# Mutating a minibinder against L-2-amino-thiazoline-4-carboxylic acid hydrolase

The target is L-2-amino-thiazoline-4-carboxylic acid hydrolase from Polyangiales, possibly a single domain of it, and the starting design is a 90-residue helical minibinder. All structures and judgments of binding here come from computation, not measurement.

Target sequence: MMGELARWRPSLVEAIAQREGREAAEAICDDAAQRLDAMLDSIPDAGWTAPHMRAFTIGGAIYVATYLALVPRGYDAARAWDVCEAATRARFAGMRGMERSMAANGLFVWPMKALSRWIAKRSHEAPVGGWVFDFVEGEPGTFEYGVDYKRCAIRELAIANGAAEFAPYICLADVPGSEVFGWGLTRTETIAQGGSRCDFRFQRGAETRVRVKLPITR

Starting design: MRLSRLRRELNRDLFFFFSLVADSLDEYLSFRGSGDDSRDSFNDVIFDFFREEFGRENREKAKRALRLYRRFFGRDSPRLNRRVDDFIAR

Backbone model:
């Protein structure tokens, strides 16, 4: 369904228009919408995927579609990510009501943590929506809990759609997410950057600490 | 007094959790279609989660959580209702 892209579009148009002008930005976002529609068959079946993981996968698809729409305009991955990061911060800053509450609080309610533990175990029997991961129990005073991803559905989607070089940049979306919503994310590596896992650690309200291994143009 | 506060806190977290689940179900049905098989498949995962993670340690907690889940998701879900009724009866 294209409804999530419609919620992103104002922020995407604005971020692109600052660089390309509004007419071009609208055309680029129209192209991105067509590309997203064409890749829907590539989005893994999210049947019993935890709600937050489904949101990440759909967000990843929007980033891939936007990147592919920017490439004909001469964008490389780093420059495309500058656009996507600006749009992401604007999108997240504009969230209100229940949607914002779910983004800020959903990771920390005990039934979501319990569901994540349960799904993590099952994901090793068969990937859940293309994800395989371990639940990491918290360490008091250090982090509340974590997730070690062993297979990233977003990376697989990017590869399947000819955007492999963009996948490591998509991982940087977690920085504005954590900063805006207060997740207190610590992460030192990602699969897309060549690591053995994506090592998410959450501490509500803490400073975001994400190690960046990519050239970032701005 | 203290026990009733714990029950209220559990119920508030479960109500919030069910809001997240409802959003996820809507997205799932948009991919799979809104047929009974798709809804039943999604609900089976949530039912199995409550049965497996709660039922081992506290069956009464699992029964209460599933009664609440049925309240929000059972109106159009005969399979879910049967599974919850069977679980509660045991």
């Amino acid at each position: 369904m294209m409804g999530e892209l419609a919620r992103w579009r104002p922020s995407l148009v604005e971020a692109i228009a600052q660089r390309e002008g509004r007419e071009a930005a609208e055309a680029i976002c129209d192209d991105a919408a067509q590309r997203l529609d064409a890749m829907l068959d590539s989005i893994p079946d999210a049947g019993w995927t935890a709600p937050h993981m489904r949101a990440f996968t759909i967000g990843g698809a929007i980033y891939v579609a936007t990147y592919l729409a920017l490439v004909p305009r001469g964008y490389d991955a780093a420059r495309a990510w500058d656009v996507c990061e600006a749009a992401t911060r604007a999108r997240f800053a504009g969230m209100r009501g229940m949607e914002r509450s779910m983004a800020a609080n959903g990771l920390f309610v005990w039934p979501m943590k319990a569901l994540s533990r349960w799904i993590a175990k099952r994901s090793h029997e068969a990937p859940v929506g293309g994800w395989v991961f371990d639940f990491v129990e918290g360490e008091p005073g250090t982090f509340e809990y974590g997730v070690d991803y062993k297979r990233c559905a977003i990376r697989e989607l990017a590869i399947a759609n000819g955007a492999a070089e963009f996948a490591p940049y998509i991982c940087l979306a977690d920085v504005p997410g954590s900063e805006v919503f207060g997740w207190g994310l610590t992460r030192t590596e990602t699969i897309a950057q060549g690591g053995s896992r994506c090592d998410f650690r959450f501490q509500r309200g803490a400073e975001t600490r994400v190690r960046v291994k990519l050239p970032i143009t701005r | 007094m203290r026990l009733s506060r714990l029950r209220r806190e559990l119920n508030r977290d479960l109500f919030f959790f069910f809001s997240l689940v409802a959003d996820s179900l809507d997205e799932y049905l948009s991919f799979r279609g809104s047929g009974d098989d798709s809804r039943d498949s999604f609900n089976d995962v949530i039912f199995d989660f409550f049965r497996e993670e709660f039922g081992r340690e506290n069956r009464e907690k699992a029964k209460r959580a599933l009664r609440l889940y049925r309240r929000f998701f059972g109106r159009d879900s005969p399979r879910l209702n049967r599974r919850v009724d069977d679980f509660i009866a045991r």

The binder meets the target mainly through its first two helices. In helix 1, Leu10, Asp13 and Leu14 gather around target Trp110, Phe16 lies against target Ser101, Met102, Asn105 and Val109, and Phe17 rests on target Pro111, Met112 and Leu115. Further along, binder Glu27 and Arg32 form salt bridges with target Arg54 and Asp45, respectively. In helix 2, Val45, Asp48, Phe49, Glu52 and Glu53 surround target Trp118.

Each round applies a pair of mutations to the parent, the best design so far. Mutated positions always belong to the binder.

## Round 1: Phe16 to Asp and Val45 to Glu

Predicted affinity is essentially unchanged, and the parent stays. Asp16 gives up most of the ring's contacts, only grazing target Met102 and Val109. Glu45 leaves target Trp118 but keeps Trp48 and forms a salt bridge with target Arg122. The new charge pair may offset the lost packing.

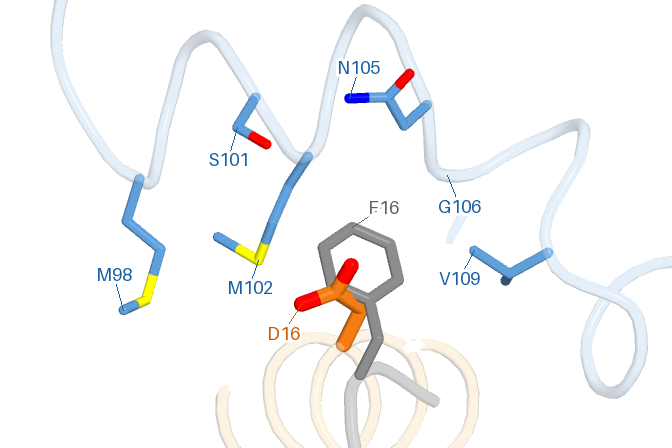
Phe16 to Asp near target Met102, Asn105 and Val109, with the old side chain gray, the new one orange and target residues blue. These views use one predicted model apiece and draw its polar contacts as dashes; the description keeps to bonds found in a majority of the models.

## Round 2: Tyr28 to Thr and Arg32 to Asn

This variant ranks level with the parent and is set aside. Position 28, in helix 1, makes only glancing contact with either side chain. In the following loop, neutral Asn32 cannot keep the salt bridge to target Asp45. That bridge appears to contribute little, as is common for charge pairs exposed to water.

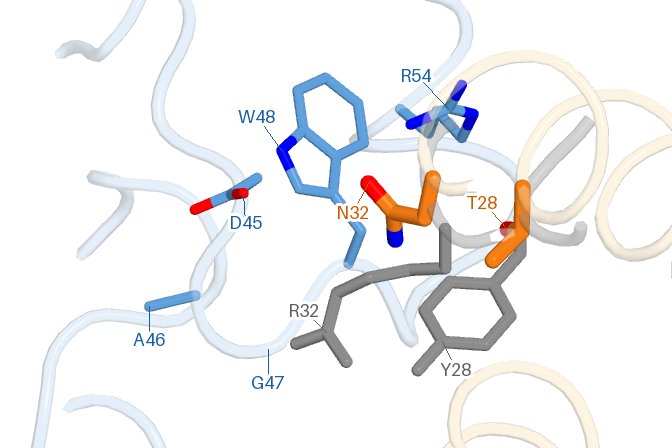
Tyr28 to Thr and Arg32 to Asn beside target Asp45, Trp48 and Arg54.

## Round 3: Asp23 to Asn and Glu52 to Arg

The modelled interface deteriorates sharply, so the parent is kept. Asp23, in helix 1, had only a faint contact with target Met102 to lose. Glu52, however, both hydrogen-bonded to target Trp118 and lay against it. Arg52 does neither and brings positive charge near target Arg122, while binder Asp48 also loses Trp118. Position 52 is the likelier cause, though it is not tested alone.

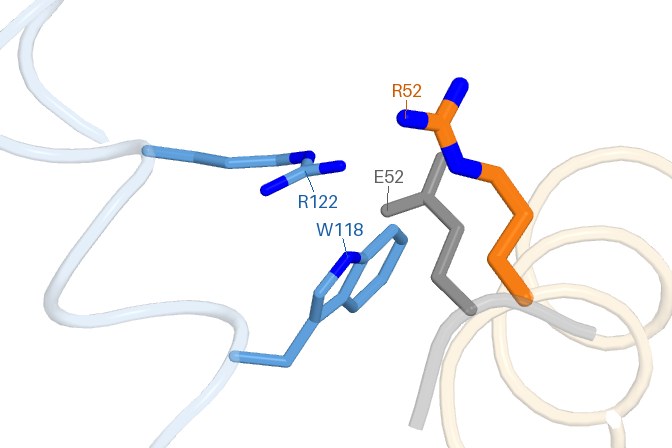
Glu52 to Arg near target Trp118 and Arg122.

## Round 4: Glu27 to Asp and Glu52 to Pro

The variant ranks far lower and is discarded. It has no reliable modelled position on the target, so only the old contacts can guide us. The shorter Asp27 may struggle to reach target Arg54 and Ile58. Proline cannot supply the hydrogen bond from Glu52 to target Trp118, and it may also distort helix 2.

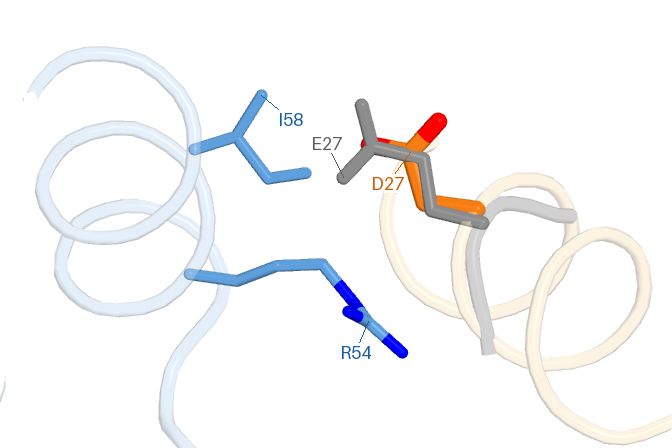
Glu27 to Asp, laid onto the parent's pose, with target Arg54 and Ile58.

## Round 5: Phe16 to Asn and Val45 to Leu

Predicted affinity is lower, and neither mutation is kept. Asn16 retains only a light touch on target Val109. Leu45 preserves contact with target Trp48 and Trp118 and adds Thr49. Position 16 loses packing much as in round 1, but here no new salt bridge accompanies the loss, which may explain the difference.

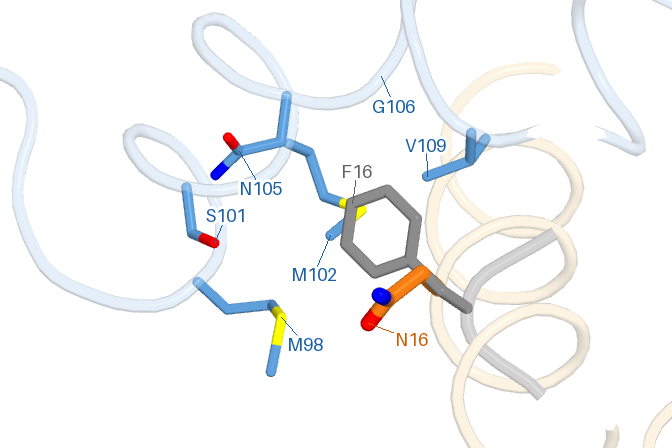
Phe16 to Asn among target Ser101, Met102, Asn105 and Val109.

## Round 6: Leu10 to Gln and Arg32 to Ser

The modelled interface is neither better nor worse, leaving the parent in place. Gln10 still lies against target Trp110 and gains a hydrogen bond to it through the binder's backbone. Ser32 has no lasting contact, again suggesting that the bridge to target Asp45 is dispensable.

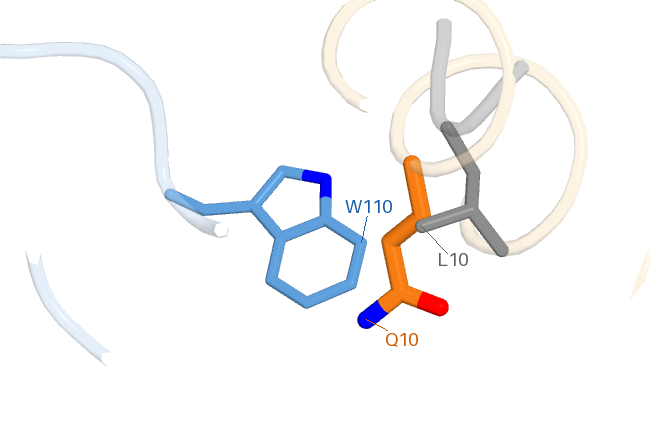
Leu10 to Gln against target Trp110.

## Round 7: Leu10 to Ile and Glu27 to Asn

The ranking holds steady, and the parent remains. Ile10 no longer stays on target Trp110, while Asn27 loses the salt bridge and merely brushes target Met1 and Arg54. Neither original contact seems essential. By inference, this points toward Pro52 as the main problem in round 4.

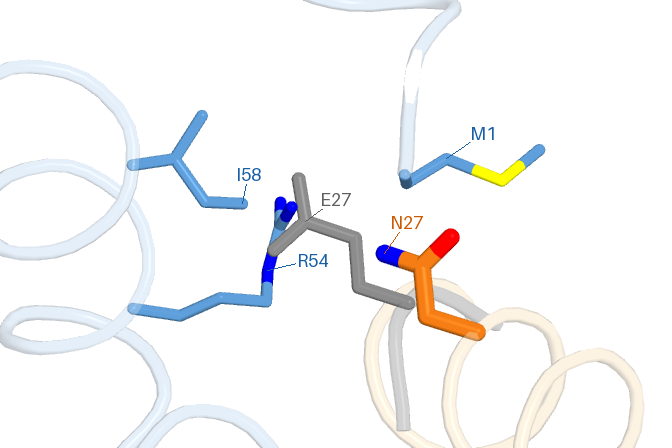
Glu27 to Asn near target Met1, Arg54 and Ile58.

## Round 8: Asp13 to Glu and Ser38 to Arg

Predicted affinity is higher, and this variant becomes the parent. Asp13 lay against target Trp110 and Pro111. One methylene longer, Glu13 contacts target Val109 and Trp110 and hydrogen-bonds to the Trp110 backbone. In helix 2, Ser38 had no lasting contact, whereas Arg38 takes over the salt bridge to target Asp45 from binder Arg32. Binder Glu27 also gains a hydrogen bond to the backbone of target Met1. Longer reach plausibly helps at either mutated position.

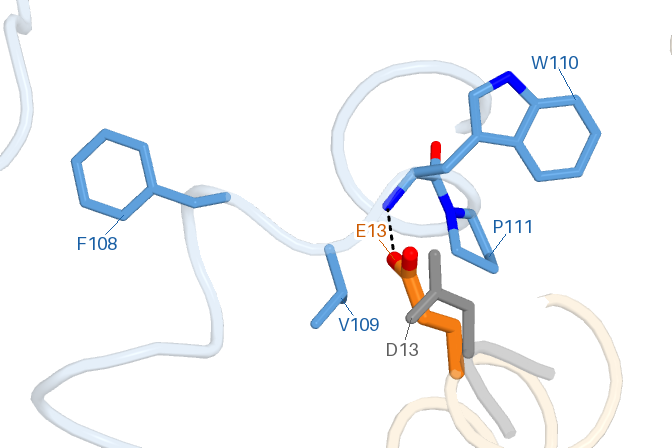
Asp13 to Glu beside target Val109, Trp110 and Pro111.

## Round 9: Phe16 to Met and Phe31 to Tyr

The modelled interface improves, so both mutations are carried forward. Met16 keeps the ring's contacts with target Met98, Ser101, Met102 and Val109, releasing Asn105. In the loop, Tyr31 settles against target Met1, which Phe31 only skimmed. Binder Phe15 and Leu20 gain target Met98 and Gly106, respectively, while binder Leu14 loses target Pro111. Flexible methionine may let helix 1 seat differently, but the credit belongs to the pair.

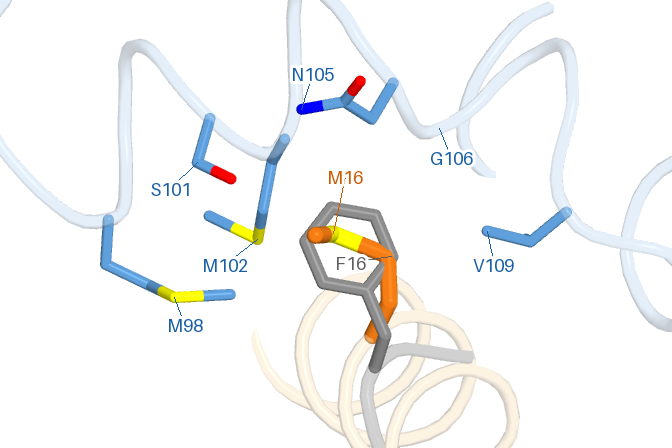
Phe16 to Met among target Met98, Ser101, Met102 and Val109.

## Round 10: Val45 to Ile and Phe54 to Ile

This variant ranks higher and replaces the parent. Val45, which in the parent touches target Thr49 and Trp118, gives way to an isoleucine spanning target Trp48 and Trp118. Ile54, also in helix 2, keeps the contact with target Trp110. Helix 1 adjusts too: Leu14 regains target Pro111, Met16 reaches target Asn105, and the Leu10 backbone hydrogen-bonds to target Trp110, although Phe15 loses target Met98. Leu45 also touched both tryptophans in round 5, so any benefit probably depends on exact shape or on the accompanying mutation.

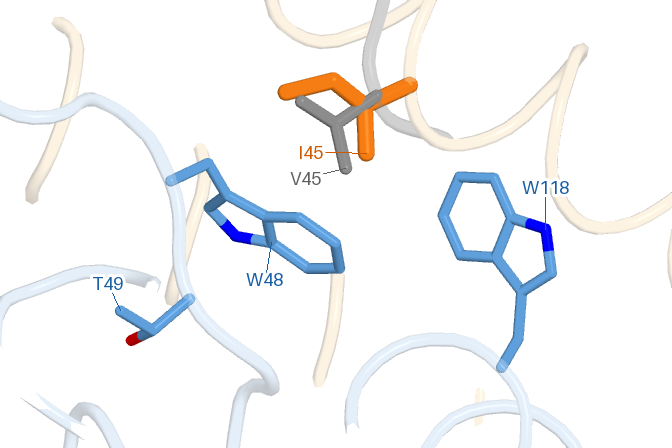
Val45 to Ile near target Trp48, Thr49 and Trp118.

## Round 11: Phe17 to Ile and Asp48 to Ile

Predicted affinity is far lower, and the round 10 parent stands. The variant cannot be placed on the target with confidence. Phe17 covered the nonpolar surface of target Pro111, Met112 and Leu115, which a smaller, branched side chain may not fill. Asp48 lay against target Trp118, so its replacement could also contribute.

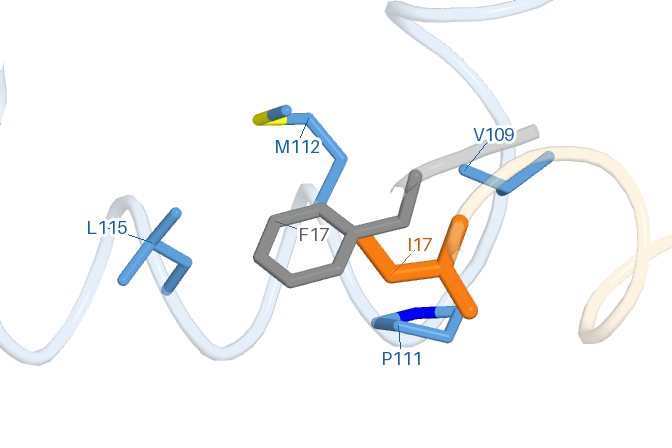
Phe17 to Ile with target Pro111, Met112 and Leu115.

## Round 12: Asp23 to Tyr and Arg32 to Asn

With no real change in rank, the parent is retained. Tyr23 gains a hydrogen bond to target Glu4. Arg32, which in this parent pairs with target Asp37 and Asp41, becomes an asparagine that just grazes target Asp45. Binder Tyr31 gains a hydrogen bond to the backbone of target Ile43, while binder Arg38 loses its salt bridge. These and other shifts appear to cancel.

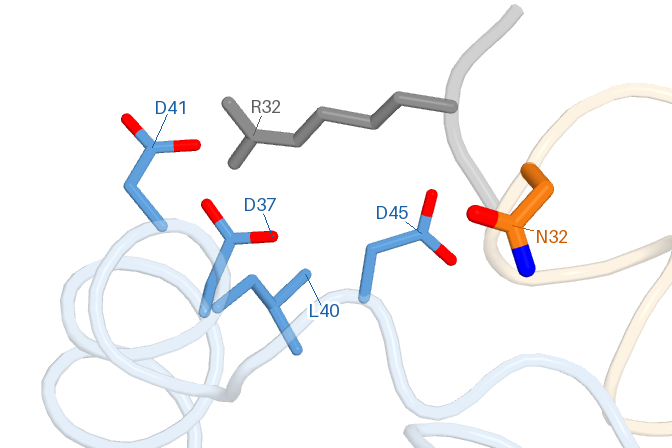
Arg32 to Asn near target Asp37, Asp41 and Asp45.

## Round 13: Arg32 to Lys and Phe49 to Tyr

Predicted affinity stays about the same, and the mutations are not adopted. Lys32 keeps the bridge to target Asp41 but loses Asp37. Tyr49 preserves the ring's contacts with target Ala114, Leu115 and Trp118 and adds hydrogen bonding to the backbone of target Pro111 and Leu115. Meanwhile, binder Phe42 and Ile46 leave target Trp48. The site accommodates a hydroxyl, but the pair brings no net gain.

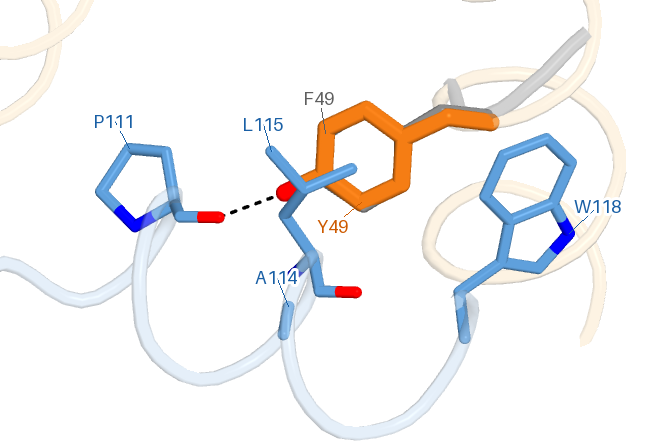
Phe49 to Tyr among target Pro111, Ala114, Leu115 and Trp118.

## Round 14: Phe17 to Ser and Glu53 to Tyr

The modelled interface deteriorates severely, and the parent is kept. No dependable binding arrangement emerges. Small, polar Ser17 would leave the nonpolar surface around target Met112 uncovered. Glu53 touched target Ala114 and Trp118 and formed a salt bridge with target Lys121, which tyrosine cannot reproduce. Either loss could matter.

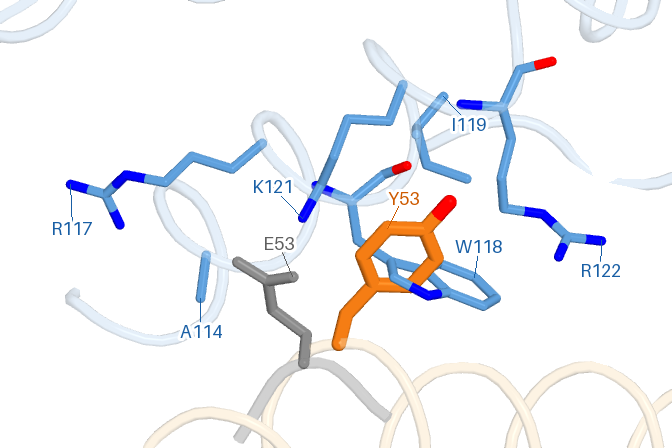
Glu53 to Tyr, laid onto the parent's pose, with target Ala114, Trp118 and Lys121.

## Round 15: Met16 to Tyr and Phe17 to Arg

This design ranks much lower and is dropped. Its placement on the target is too uncertain to show contacts. Arg17 would put a charge against target Pro111, Met112 and Leu115, while Tyr16 restores a ring beside target Met102, where phenylalanine once fitted. Large losses with Ile, Ser and Arg implicate position 17, although each came with another mutation.

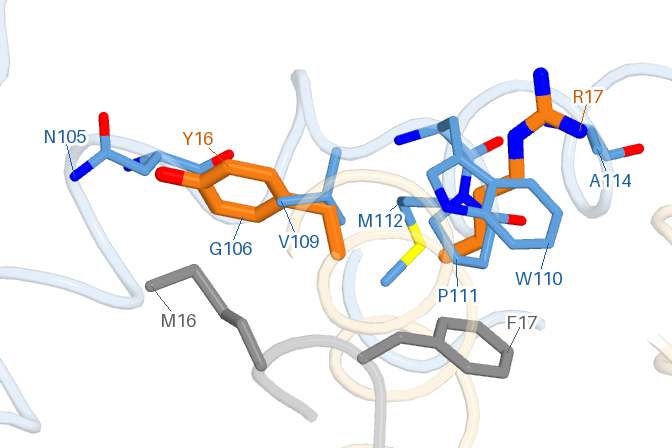
Met16 to Tyr and Phe17 to Arg, laid onto the parent's pose, near target Asn105, Val109, Pro111 and Met112.

## Round 16: Glu13 to Asn and Phe49 to Leu

Predicted affinity is much lower, so the parent stays. Yet Asn13 keeps the contacts with target Val109 and Trp110, including the backbone hydrogen bond, and Leu49 still touches target Ala114, Leu115 and Trp118. Elsewhere, binder Leu10 loses its hydrogen bond and binder Ile46 leaves target Trp48. The contacts do not explain so large a fall, though the smaller side chains may fit less closely.

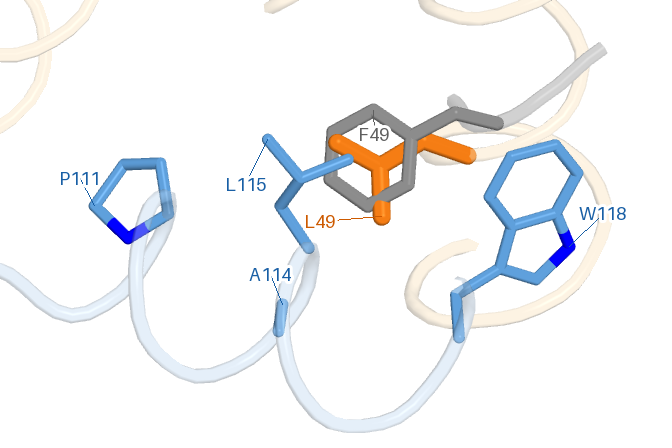
Phe49 to Leu beside target Ala114, Leu115 and Trp118.

## Round 17: Phe42 to Leu and Glu52 to Ile

The variant ranks lower and is not kept. In helix 2, Leu42 only skims target Trp48, where the ring had rested. Ile52 loses the hydrogen bond to target Trp118 and most of the contact with it. Binder Leu10 and Glu27 also lose hydrogen bonds. A looser hold on these tryptophans is the likely cause, consistent with the earlier replacements of Glu52.

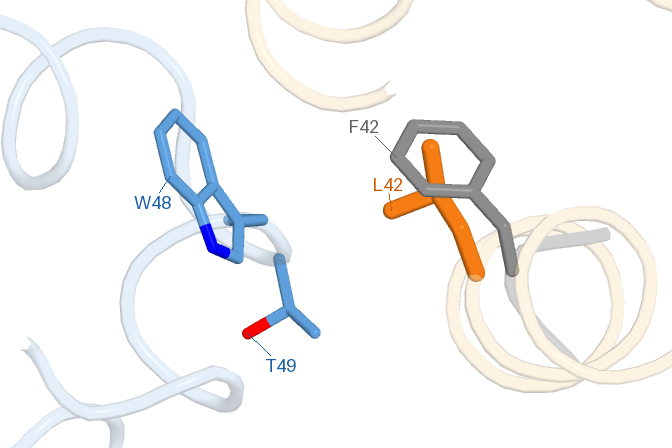
Phe42 to Leu near target Trp48 and Thr49.

## The resulting design

The best design comes from round 10. It carries Asp13 to Glu, Phe16 to Met, Phe31 to Tyr, Ser38 to Arg, Val45 to Ile and Phe54 to Ile. It ranks far higher than the start, and its interface is predicted with confidence.

Final sequence: MRLSRLRRELNRELFMFFSLVADSLDEYLSYRGSGDDRRDSFNDIIFDFFREEIGRENREKAKRALRLYRRFFGRDSPRLNRRVDDFIAR

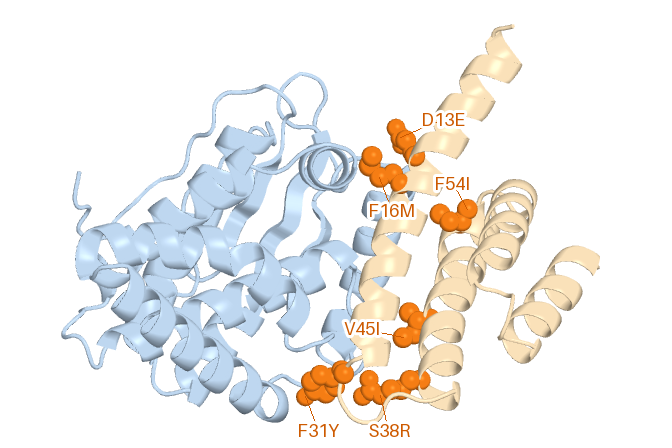
The whole final complex, with the target pale blue, the binder pale orange and side chains that differ from the start as orange spheres.

## What this target wants from a binder

The predictions favor a binder that covers target Trp48, Trp110 and Trp118 and the nonpolar surface of target Pro111, Met112 and Leu115. Because mutations came in pairs, preferences at single positions remain inferences.

The strongest cases are for binder Phe17 on that nonpolar surface and binder Glu52 hydrogen-bonded to target Trp118, since every variant replacing either ranks lower. An aromatic ring, Phe or Tyr, is favored at binder position 49. Binder Phe42 against target Trp48 and binder Glu53 beside target Lys121 are worth keeping, on thinner evidence.

The gains come with binder Glu13 reaching the target Trp110 backbone, Arg38 facing target Asp45, flexible Met16 near target Met102, Tyr31 in the loop, and isoleucines at 45 and 54 against the target's tryptophans. Binder positions 10, 28 and 32 tolerate substitution, and position 27 accepts Asn.

The predictions argue against shrinking or charging binder position 17, and against putting proline, a positive charge or isoleucine at 52. They also caution against counting on extra polar contacts, since several variants gain hydrogen bonds or salt bridges without any rise in predicted affinity.